Q: The target is a ribonuclease from the Parcubacteria group.

Target sequence: MYQVREALLPVSNGMKYLIGIDEAGRGPLAGPVSVGAVIVERDFDFARVAGIKDSKMLTAAARDEWYERLETLREEGSLRFAVGFSSAKVIDKRGIVPAIFSALKRALVQLKANPGECEVRLDGSLKAPAAFIRQTTIIRGDQTEPIISLAAIAAKVERDRLMMRLARKYPEYGFEQHKGYPTRAHRDAVRLRGVSEIHRVSYCQTLLSGLNTV

Starting minibinder: RKITKKQLEKILDLALMYASTYQIKDIIKKIKELYEKYDDKEELAKEIAKYIFGEPDEDFIEEMLDVLSK

Predicted structure:
Amino acid sequence: MYQVREALLPVSNGMKYLIGIDEAGRGPLAGPVSVGAVIVERDFDFARVAGIKDSKMLTAAARDEWYERLETLREEGSLRFAVGFSSAKVIDKRGIVPAIFSALKRALVQLKANPGECEVRLDGSLKAPAAFIRQTTIIRGDQTEPIISLAAIAAKVERDRLMMRLARKYPEYGFEQHKGYPTRAHRDAVRLRGVSEIHRVSYCQTLLSGLNTV
Amino acid sequence: RKITKKQLEKILDLALMYASTYQIKDIIKKIKELYEKYDDKEELAKEIAKYIFGEPDEDFIEEMLDVLSK
């Protein structure tokens, strides 16, 4: 029996909107972290996004197709979405958890989300500001909650596109392939060339401490 | 006063790290507009932050002031 299973949890009485939230880019050595946020009215028909929960295994092309569907739904007025970013410098200054929270707040401000009207569902270990008293954090929520799955698409696609732009400015690191993640190629580039202005220096300390050991 | 190409590139290097893909063209237009309107660096940084984030953003303003001071 097929169903849009993880959207079956009813929105709480008195809440007009449902928000899904997920982040991308916690692990990279370079570039910002992103947080996607998607808002719908409480009676949004999730059959319209059937199949979204399979999205974690997608190719980049398939993720772009889902992102186009998000844009179409936004243009129709069926949903809104936003992505907030926090830079590598903010991550180094404040740590990854506060940086994610800042990006999350930026996304919610862009949505113009009124806490009194919104129920929030978040992936993994994420938390929204305390003013959103109706919030639930869901382990593997990007696989079980369609609204979180949509937020994951937004966060990932927009971060990947930003990393493609940064690859043009910093061509020596291979960002177009690894999006800043700590692949062998990226680690080797950091050992050889040091960090760029968009590297998370705090993540690169072991690589940098070995820079002169040869 | 009009923004130079070099000044625009410095401002965009930071601003586009925070911009969603659907905002890029509008951000370029807005930065040129704000630069012509505001001579004061702190006011300019605050207005750029307000445009990008919908409110003042102290970490971004601090980063942008650093860019504008070079």
């Amino acid at each position: 029996m097929y169903q849009v299973r993880e959207a079956l949890l009813p929105v709480s009485n008195g809440m007009k909107y449902l928000i899904g939230i997920d982040e991308a880019g916690r692990g990279p050595l370079a570039g910002p972290v992103s947080v996607g946020a998607v808002i719908v009215e409480r009676d949004f028909d999730f059959a319209r996004v059937a199949g979204i929960k399979d999205s974690k295994m997608l190719t980049a092309a398939a993720r772009d197709e889902w992102y186009e569907r998000l844009e179409t739904l936004r243009e129709e007025g069926s949903l809104r979405f936003a992505v907030g970013f926090s830079s590598a410098k903010v991550i180094d200054k404040r740590g990854i958890v506060p940086a994610i929270f800042s990006a999350l707040k930026r996304a919610l401000v862009q949505l113009k989300a009124n806490p009194g009207e919104c129920e929030v569902r978040l992936d993994g270990s994420l938390k929204a500001p305390a003013a959103f008293i109706r919030q639930t954090t869901i382990i593997r929520g990007d696989q079980t909650e369609p609204i979180i799955s949509l937020a994951a698409i937004a966060a990932k696609v927009e971060r990947d596109r930003l990393m493609m732009r940064l690859a043009r400015k910093y061509p020596e690191y291979g960002f177009e392939q690894h999006k800043g993640y700590p692949t062998r190629a990226h680690r080797d580039a950091v050992r050889l060339r040091g960090v760029s202005e968009i590297h998370r220096v705090s993540y690169c300390q072991t690589l940098l401490s070995g820079l002169n050991t040869v | 006063r009009k923004i130079t190409k070099k000044q625009l590139e410095k401002i965009l290097d930071l601003a586009l790290m925070y911009a969603s893909t659907y905002q890029i063209k509008d951000i370029i237009k807005k930065i040129k507009e704000l630069y012509e309107k505001y001579d004061d660096k702190e006011e300019l940084a605050k207005e750029i932050a307000k445009y990008i984030f919908g409110e003042p953003d102290e970490d971004f303003i601090e980063e942008m002031l650093d860019v504008l001071s070079k």

A: All structures and binding effects here are computed predictions, which only experiments could confirm.

Q: What does L16I+S20N+Q23D do to the starting design?

A: It ranks about the same, so the start remains the baseline. In the binder's first helix, Ile16 loses Leu16's backbone hydrogen bond to target Arg165. In the following loop, Asn20 rests against target Phe85, which serine only grazed, so loss and gain may cancel. Position 23 makes no lasting contact either way.

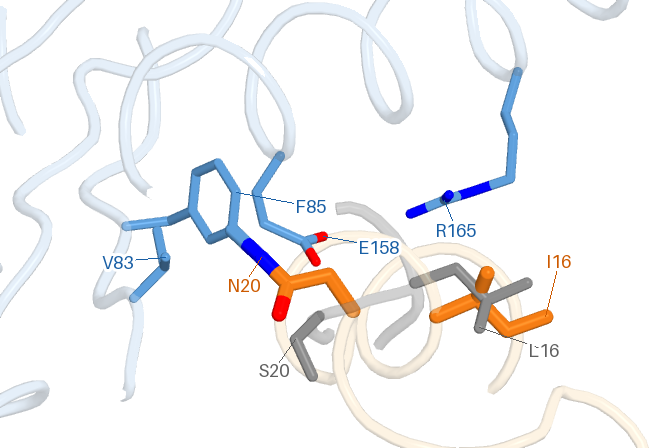
S20N and L16I near target Phe85, Glu158 and Arg165, with old side chains gray, new ones orange and target residues blue. The close-ups each come from a single predicted structure, whose polar contacts are dashed; a bond that most other predictions lack is treated as absent in the text.

Q: How about D59E+E63R, in helix 4?

A: This mutant ranks worse. Binder Asp59 formed salt bridges with target Lys93 and Arg94, and Glu63 hydrogen-bonded to target Ser87, but the mutant cannot be placed reliably. An arginine may be unwelcome beside that positive patch.

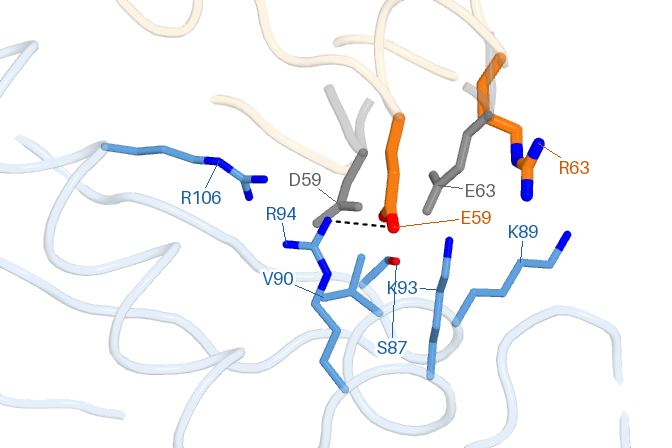
D59E and E63R with target Ser87, Lys93 and Arg94.

Q: And S20A+Y22R?

A: The ranking is essentially unchanged, and neither mutation is kept. Arg22 in helix 2 replaces tyrosine's glancing contacts with a salt bridge to target Glu71, while binder Asp59 loses its packing against target Val90. Ala20, like serine, hardly reaches the target.

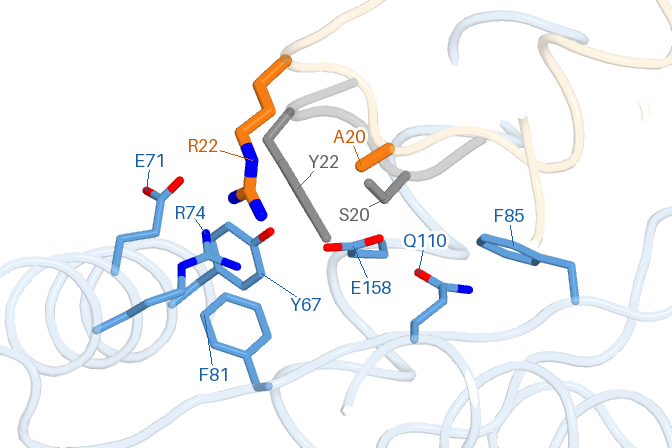
S20A and Y22R with target Glu71, Phe85 and Glu158.

Q: What happens with E55Y+D59E?

A: The modelled interface improves greatly, and this becomes the baseline. Loop residue Tyr55 lies against target Val109, as glutamate did. Binder Glu59 keeps target Val90 and Arg94, but trades Lys93 for a salt bridge with Arg106 and a hydrogen bond to Ser102. The binder also shifts, bringing its Leu12, Asp13 and Leu16 to target Lys169, Tyr170 and Leu166, respectively. A longer acid may reach better, and an aromatic ring may suit valine better, but their contributions cannot be separated.

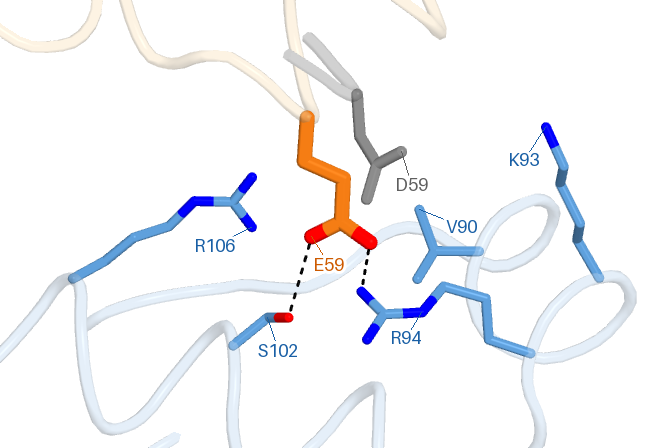
D59E among target Val90, Lys93, Arg94, Ser102 and Arg106.

Q: From there, what does D57S+F60L do?

A: It ranks far worse, with no dependable binding arrangement. Serine cannot replace the salt bridge from binder loop residue Asp57 to target Arg106. Phe60 only brushed that arginine, though it might support the binder's own fold.

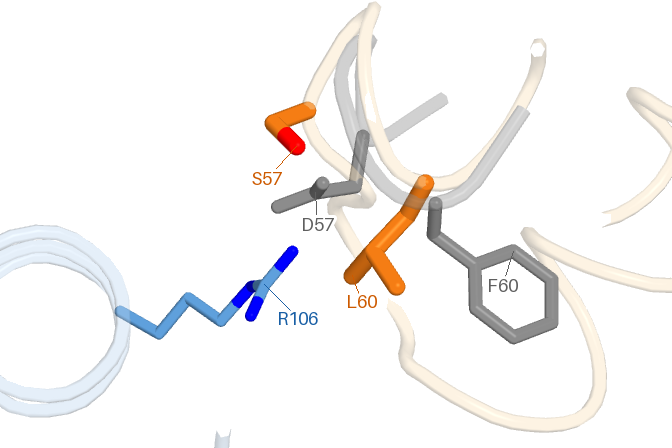
F60L and D57S laid onto the earlier pose, beside target Arg106.

Q: How does D13F+S20I fare?

A: It is expected to hurt badly. Binder Asp13 paired with target Lys169 and hydrogen-bonded to Tyr170, while Ser20 had settled against target Phe85 and Leu162, hydrogen-bonding to Glu158. Neither hydrophobic side chain can make those polar bonds, which may explain why the binder's placement becomes uncertain.

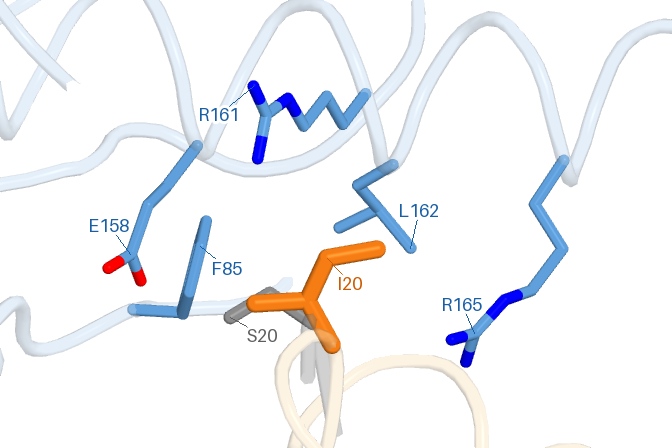
S20I with target Phe85, Glu158 and Leu162.

Q: What about Y55F+D57Y?

A: The modelled interface deteriorates sharply, leaving no trustworthy pose. Phenylalanine could in principle still cover target Val109, but tyrosine lacks the charge that paired binder Asp57 with target Arg106. That again suggests the acid matters, although it is not changed alone.

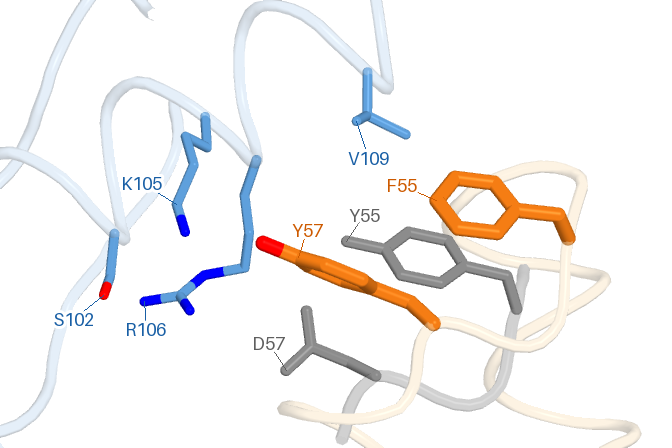
D57Y and Y55F near target Arg106 and Val109.

Q: And L14D+A19H?

A: This ranks far worse, and its contacts cannot be read reliably. Binder Leu14 only skimmed target Ser87, so aspartate may instead disturb how helix 1 packs within the binder. Histidine could crowd the loop where Ala19 made a backbone hydrogen bond to target Arg165.

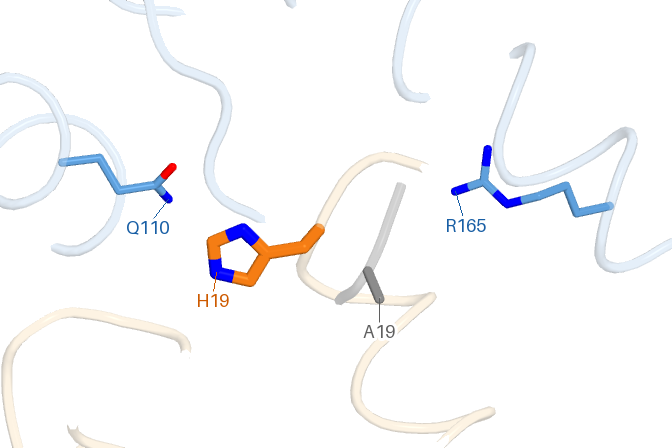
A19H with target Gln110 and Arg165.

Q: What comes of S20T+Y55E?

A: A large drop in rank, with no settled pose. Threonine keeps a hydroxyl but adds a branch where binder Ser20 fitted among target Phe85, Glu158 and Leu162. Glu55 returns a charge to the position facing target Val109. Either could be responsible.

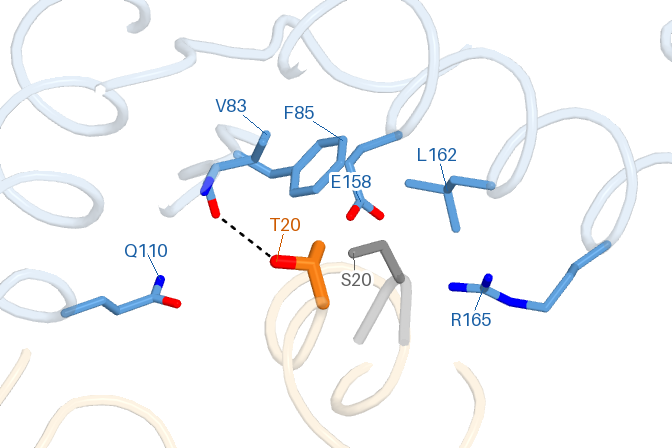
S20T with target Phe85, Glu158 and Leu162.

Q: How does M17I+S20A+T21R compare?

A: It ranks better and becomes the baseline. In helix 1, Met17 touched target Gly31, Pro32, Ser87, Ala88 and Ile198, whereas Ile17 keeps just Pro32. Ala20 and Arg21 have no stable partners, and the contacts gained earlier by binder Leu12, Asp13 and Leu16 disappear. Binder Asp66 does gain a salt bridge to target Lys93, but the contacts do not readily explain the improvement.

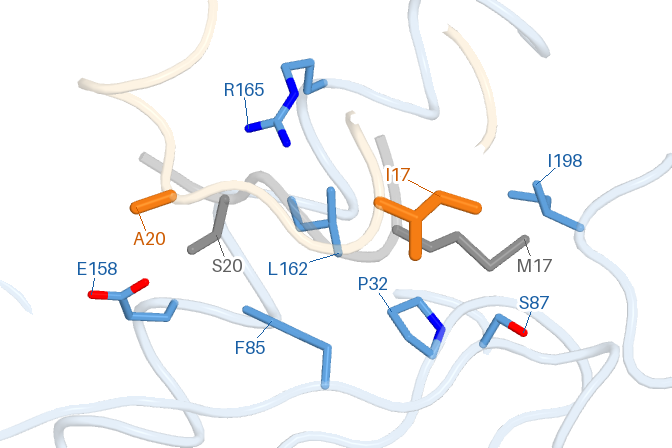
M17I and S20A with target Pro32, Phe85, Ser87 and Glu158.

Q: What is the effect of A20S+F60G+E63R?

A: It is predicted to hurt greatly, and the binder has no clear position. Ser20 was tolerated before, so suspicion falls on helix 4. Glycine may destabilize it, and arginine replaces the acid that hydrogen-bonded to target Ser87.

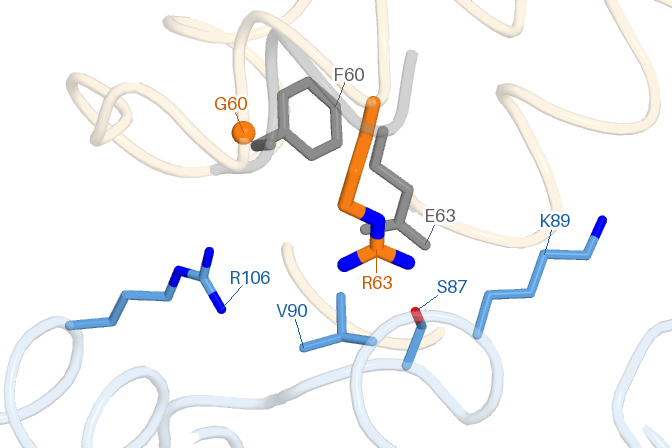
E63R and F60G laid onto the earlier pose, near target Ser87, Lys89 and Arg106.

Q: What about I31V+Y51F, in helices 2 and 3?

A: The modelled interface improves, and both mutations join the baseline. Neither position steadily touches the target before or after, and binder Asp66 loses its bridge to target Lys93. Contacts offer no explanation, though the binder's internal packing might change.

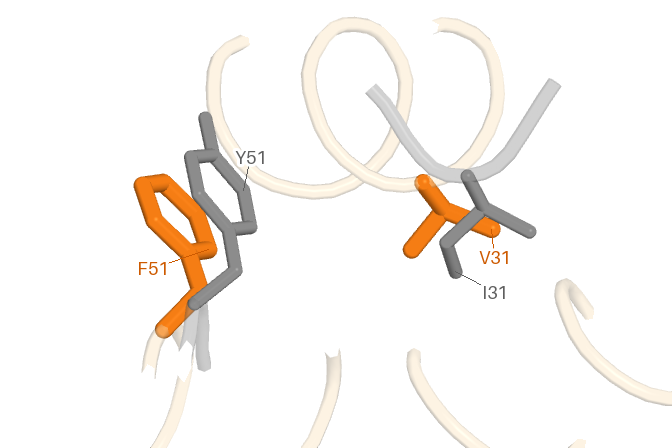
I31V and Y51F, with no target residue close enough to draw.

Q: And I17M+A19E+E59D?

A: That mutant ranks far worse and lacks a reliable pose. In the baseline, Ile17 now nestles against target Pro32, Ser87 and Leu166, Ala19 bonds through the backbone to target Arg165, and Glu59 reaches target Arg94, Ser102 and Arg106. Aspartate may fall short, but the other mutations could also contribute.

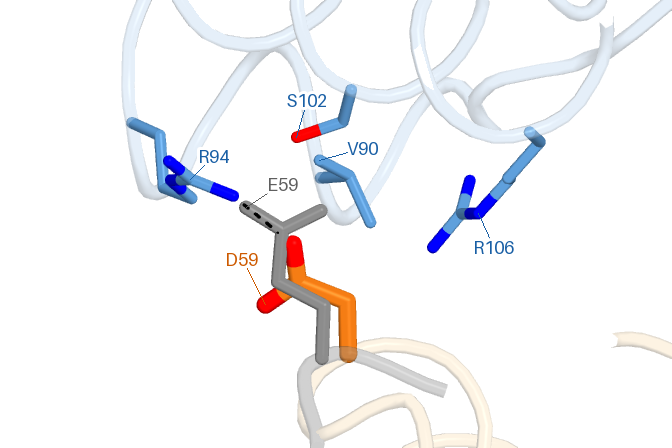
E59D with target Arg94, Ser102 and Arg106.

Q: Where does Y18A+Q23I rank?

A: Far below the baseline, with its placement unresolved. Binder Tyr18 packed against target Phe85 and Ser87, hydrogen-bonding to the latter's side chain and backbone. Alanine has neither ring nor hydroxyl, a likelier cause than losing Gln23's faint touch on target Gln110.

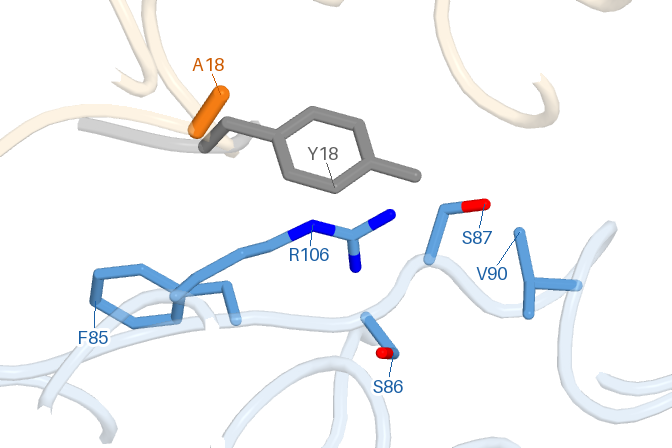
Y18A laid onto the earlier pose, beside target Phe85 and Ser87.

Q: What does Y22R+I24V+Y35L do?

A: The modelled interface deteriorates. Arg22 swaps tyrosine's light contacts for a backbone hydrogen bond to target Arg165, Val24 keeps isoleucine's packing there, and position 35 stays out of contact. Binder Ala20 also bonds to that arginine, and Arg21 gains target Tyr67 and Glu71. However, binder Tyr18 loses a hydrogen bond to target Ser87, and Glu62 its bridge to target Lys93, perhaps outweighing the gains.

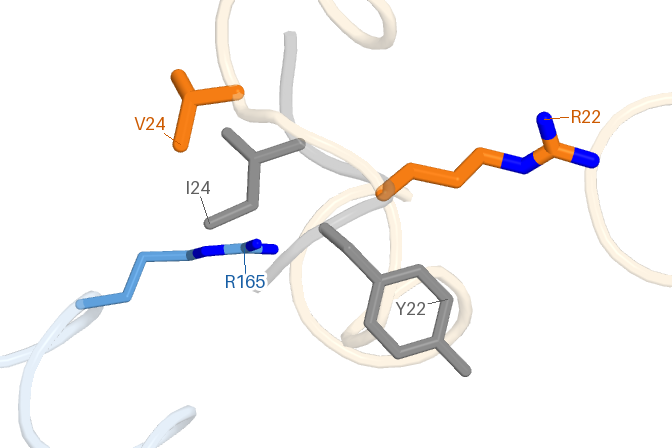
Y22R and I24V near target Arg165, with the old binder laid onto the new pose.

Q: How about I11V+I28T?

A: It ranks worse. Neither position contacts the target consistently, before or after, yet binder Tyr18 again loses a hydrogen bond to target Ser87, while Tyr22 gains a backbone bond to target Arg165. Smaller side chains may alter how helices 1 and 2 sit.

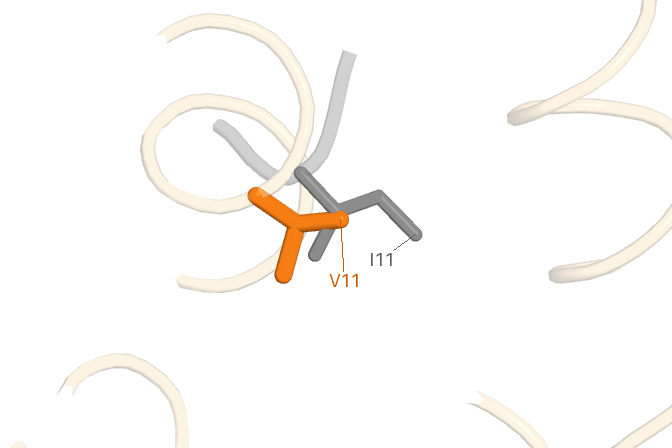
I11V, with no target residue near enough to show.

Q: And D13Q+E59Y?

A: This is expected to hurt a great deal. Gln13 still lies against target Lys169, and Tyr59 against target Arg94 and Ser102, but the salt bridges at both positions and the hydrogen bond to Ser102 are gone. Binder Tyr18 gains contact with target Arg106, yet packing apparently cannot substitute for charge pairing.

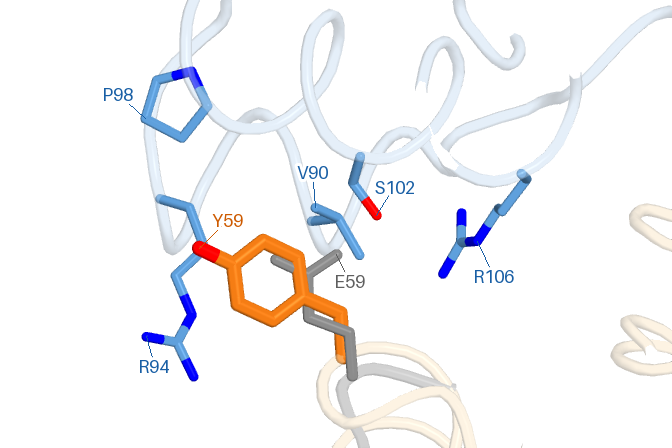
E59Y with target Arg94, Ser102 and Arg106.

Q: Which design is best overall?

A: The one carrying M17I+S20A+T21R+I31V+Y51F+E55Y+D59E. It ranks far better than the start, and its interface is confidently predicted.

Final sequence: RKITKKQLEKILDLALIYAARYQIKDIIKKVKELYEKYDDKEELAKEIAKFIFGYPDEEFIEEMLDVLSK

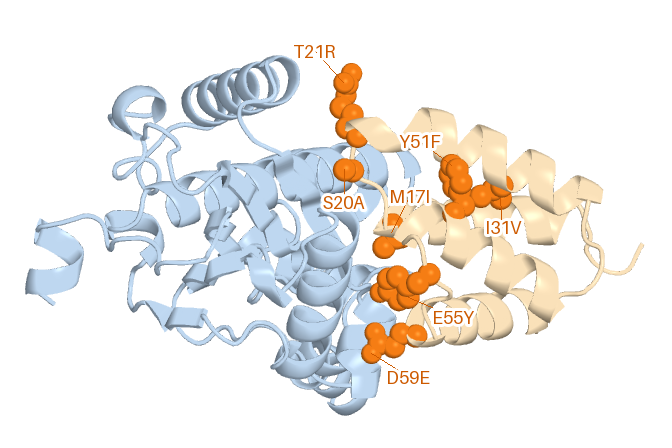
The final complex, with the target pale blue, the binder pale orange and side chains that differ from the start as orange spheres.

Q: What does this target want from a binder?

A: The predictions favor acids facing its basic residues: binder Asp13 for target Lys169, Asp57 for Arg106, Glu62 for Lys93, and the longer glutamate at 59 for Arg94 and Arg106. They also favor binder Tyr18 against target Phe85, with both Tyr18 and Glu63 hydrogen-bonding to target Ser87.

Hydrophobic and aromatic side chains supply the packing: binder Ile17 against target Pro32 and Leu166, Ile24 against Arg165, Phe53 against Arg106, and Tyr55 against Val109. Backbone hydrogen bonds link binder Leu16 and Ala19 to target Arg165 and, in the final model, Arg21 to target Glu158. Small residues at binder positions 19 and 20 appear to suit that close approach.

The predictions disfavor removing those acids or Tyr18, arginine at 63, isoleucine or threonine at 20, and shrinking Phe60. Since the mutations come in combinations, each single-position preference remains an inference.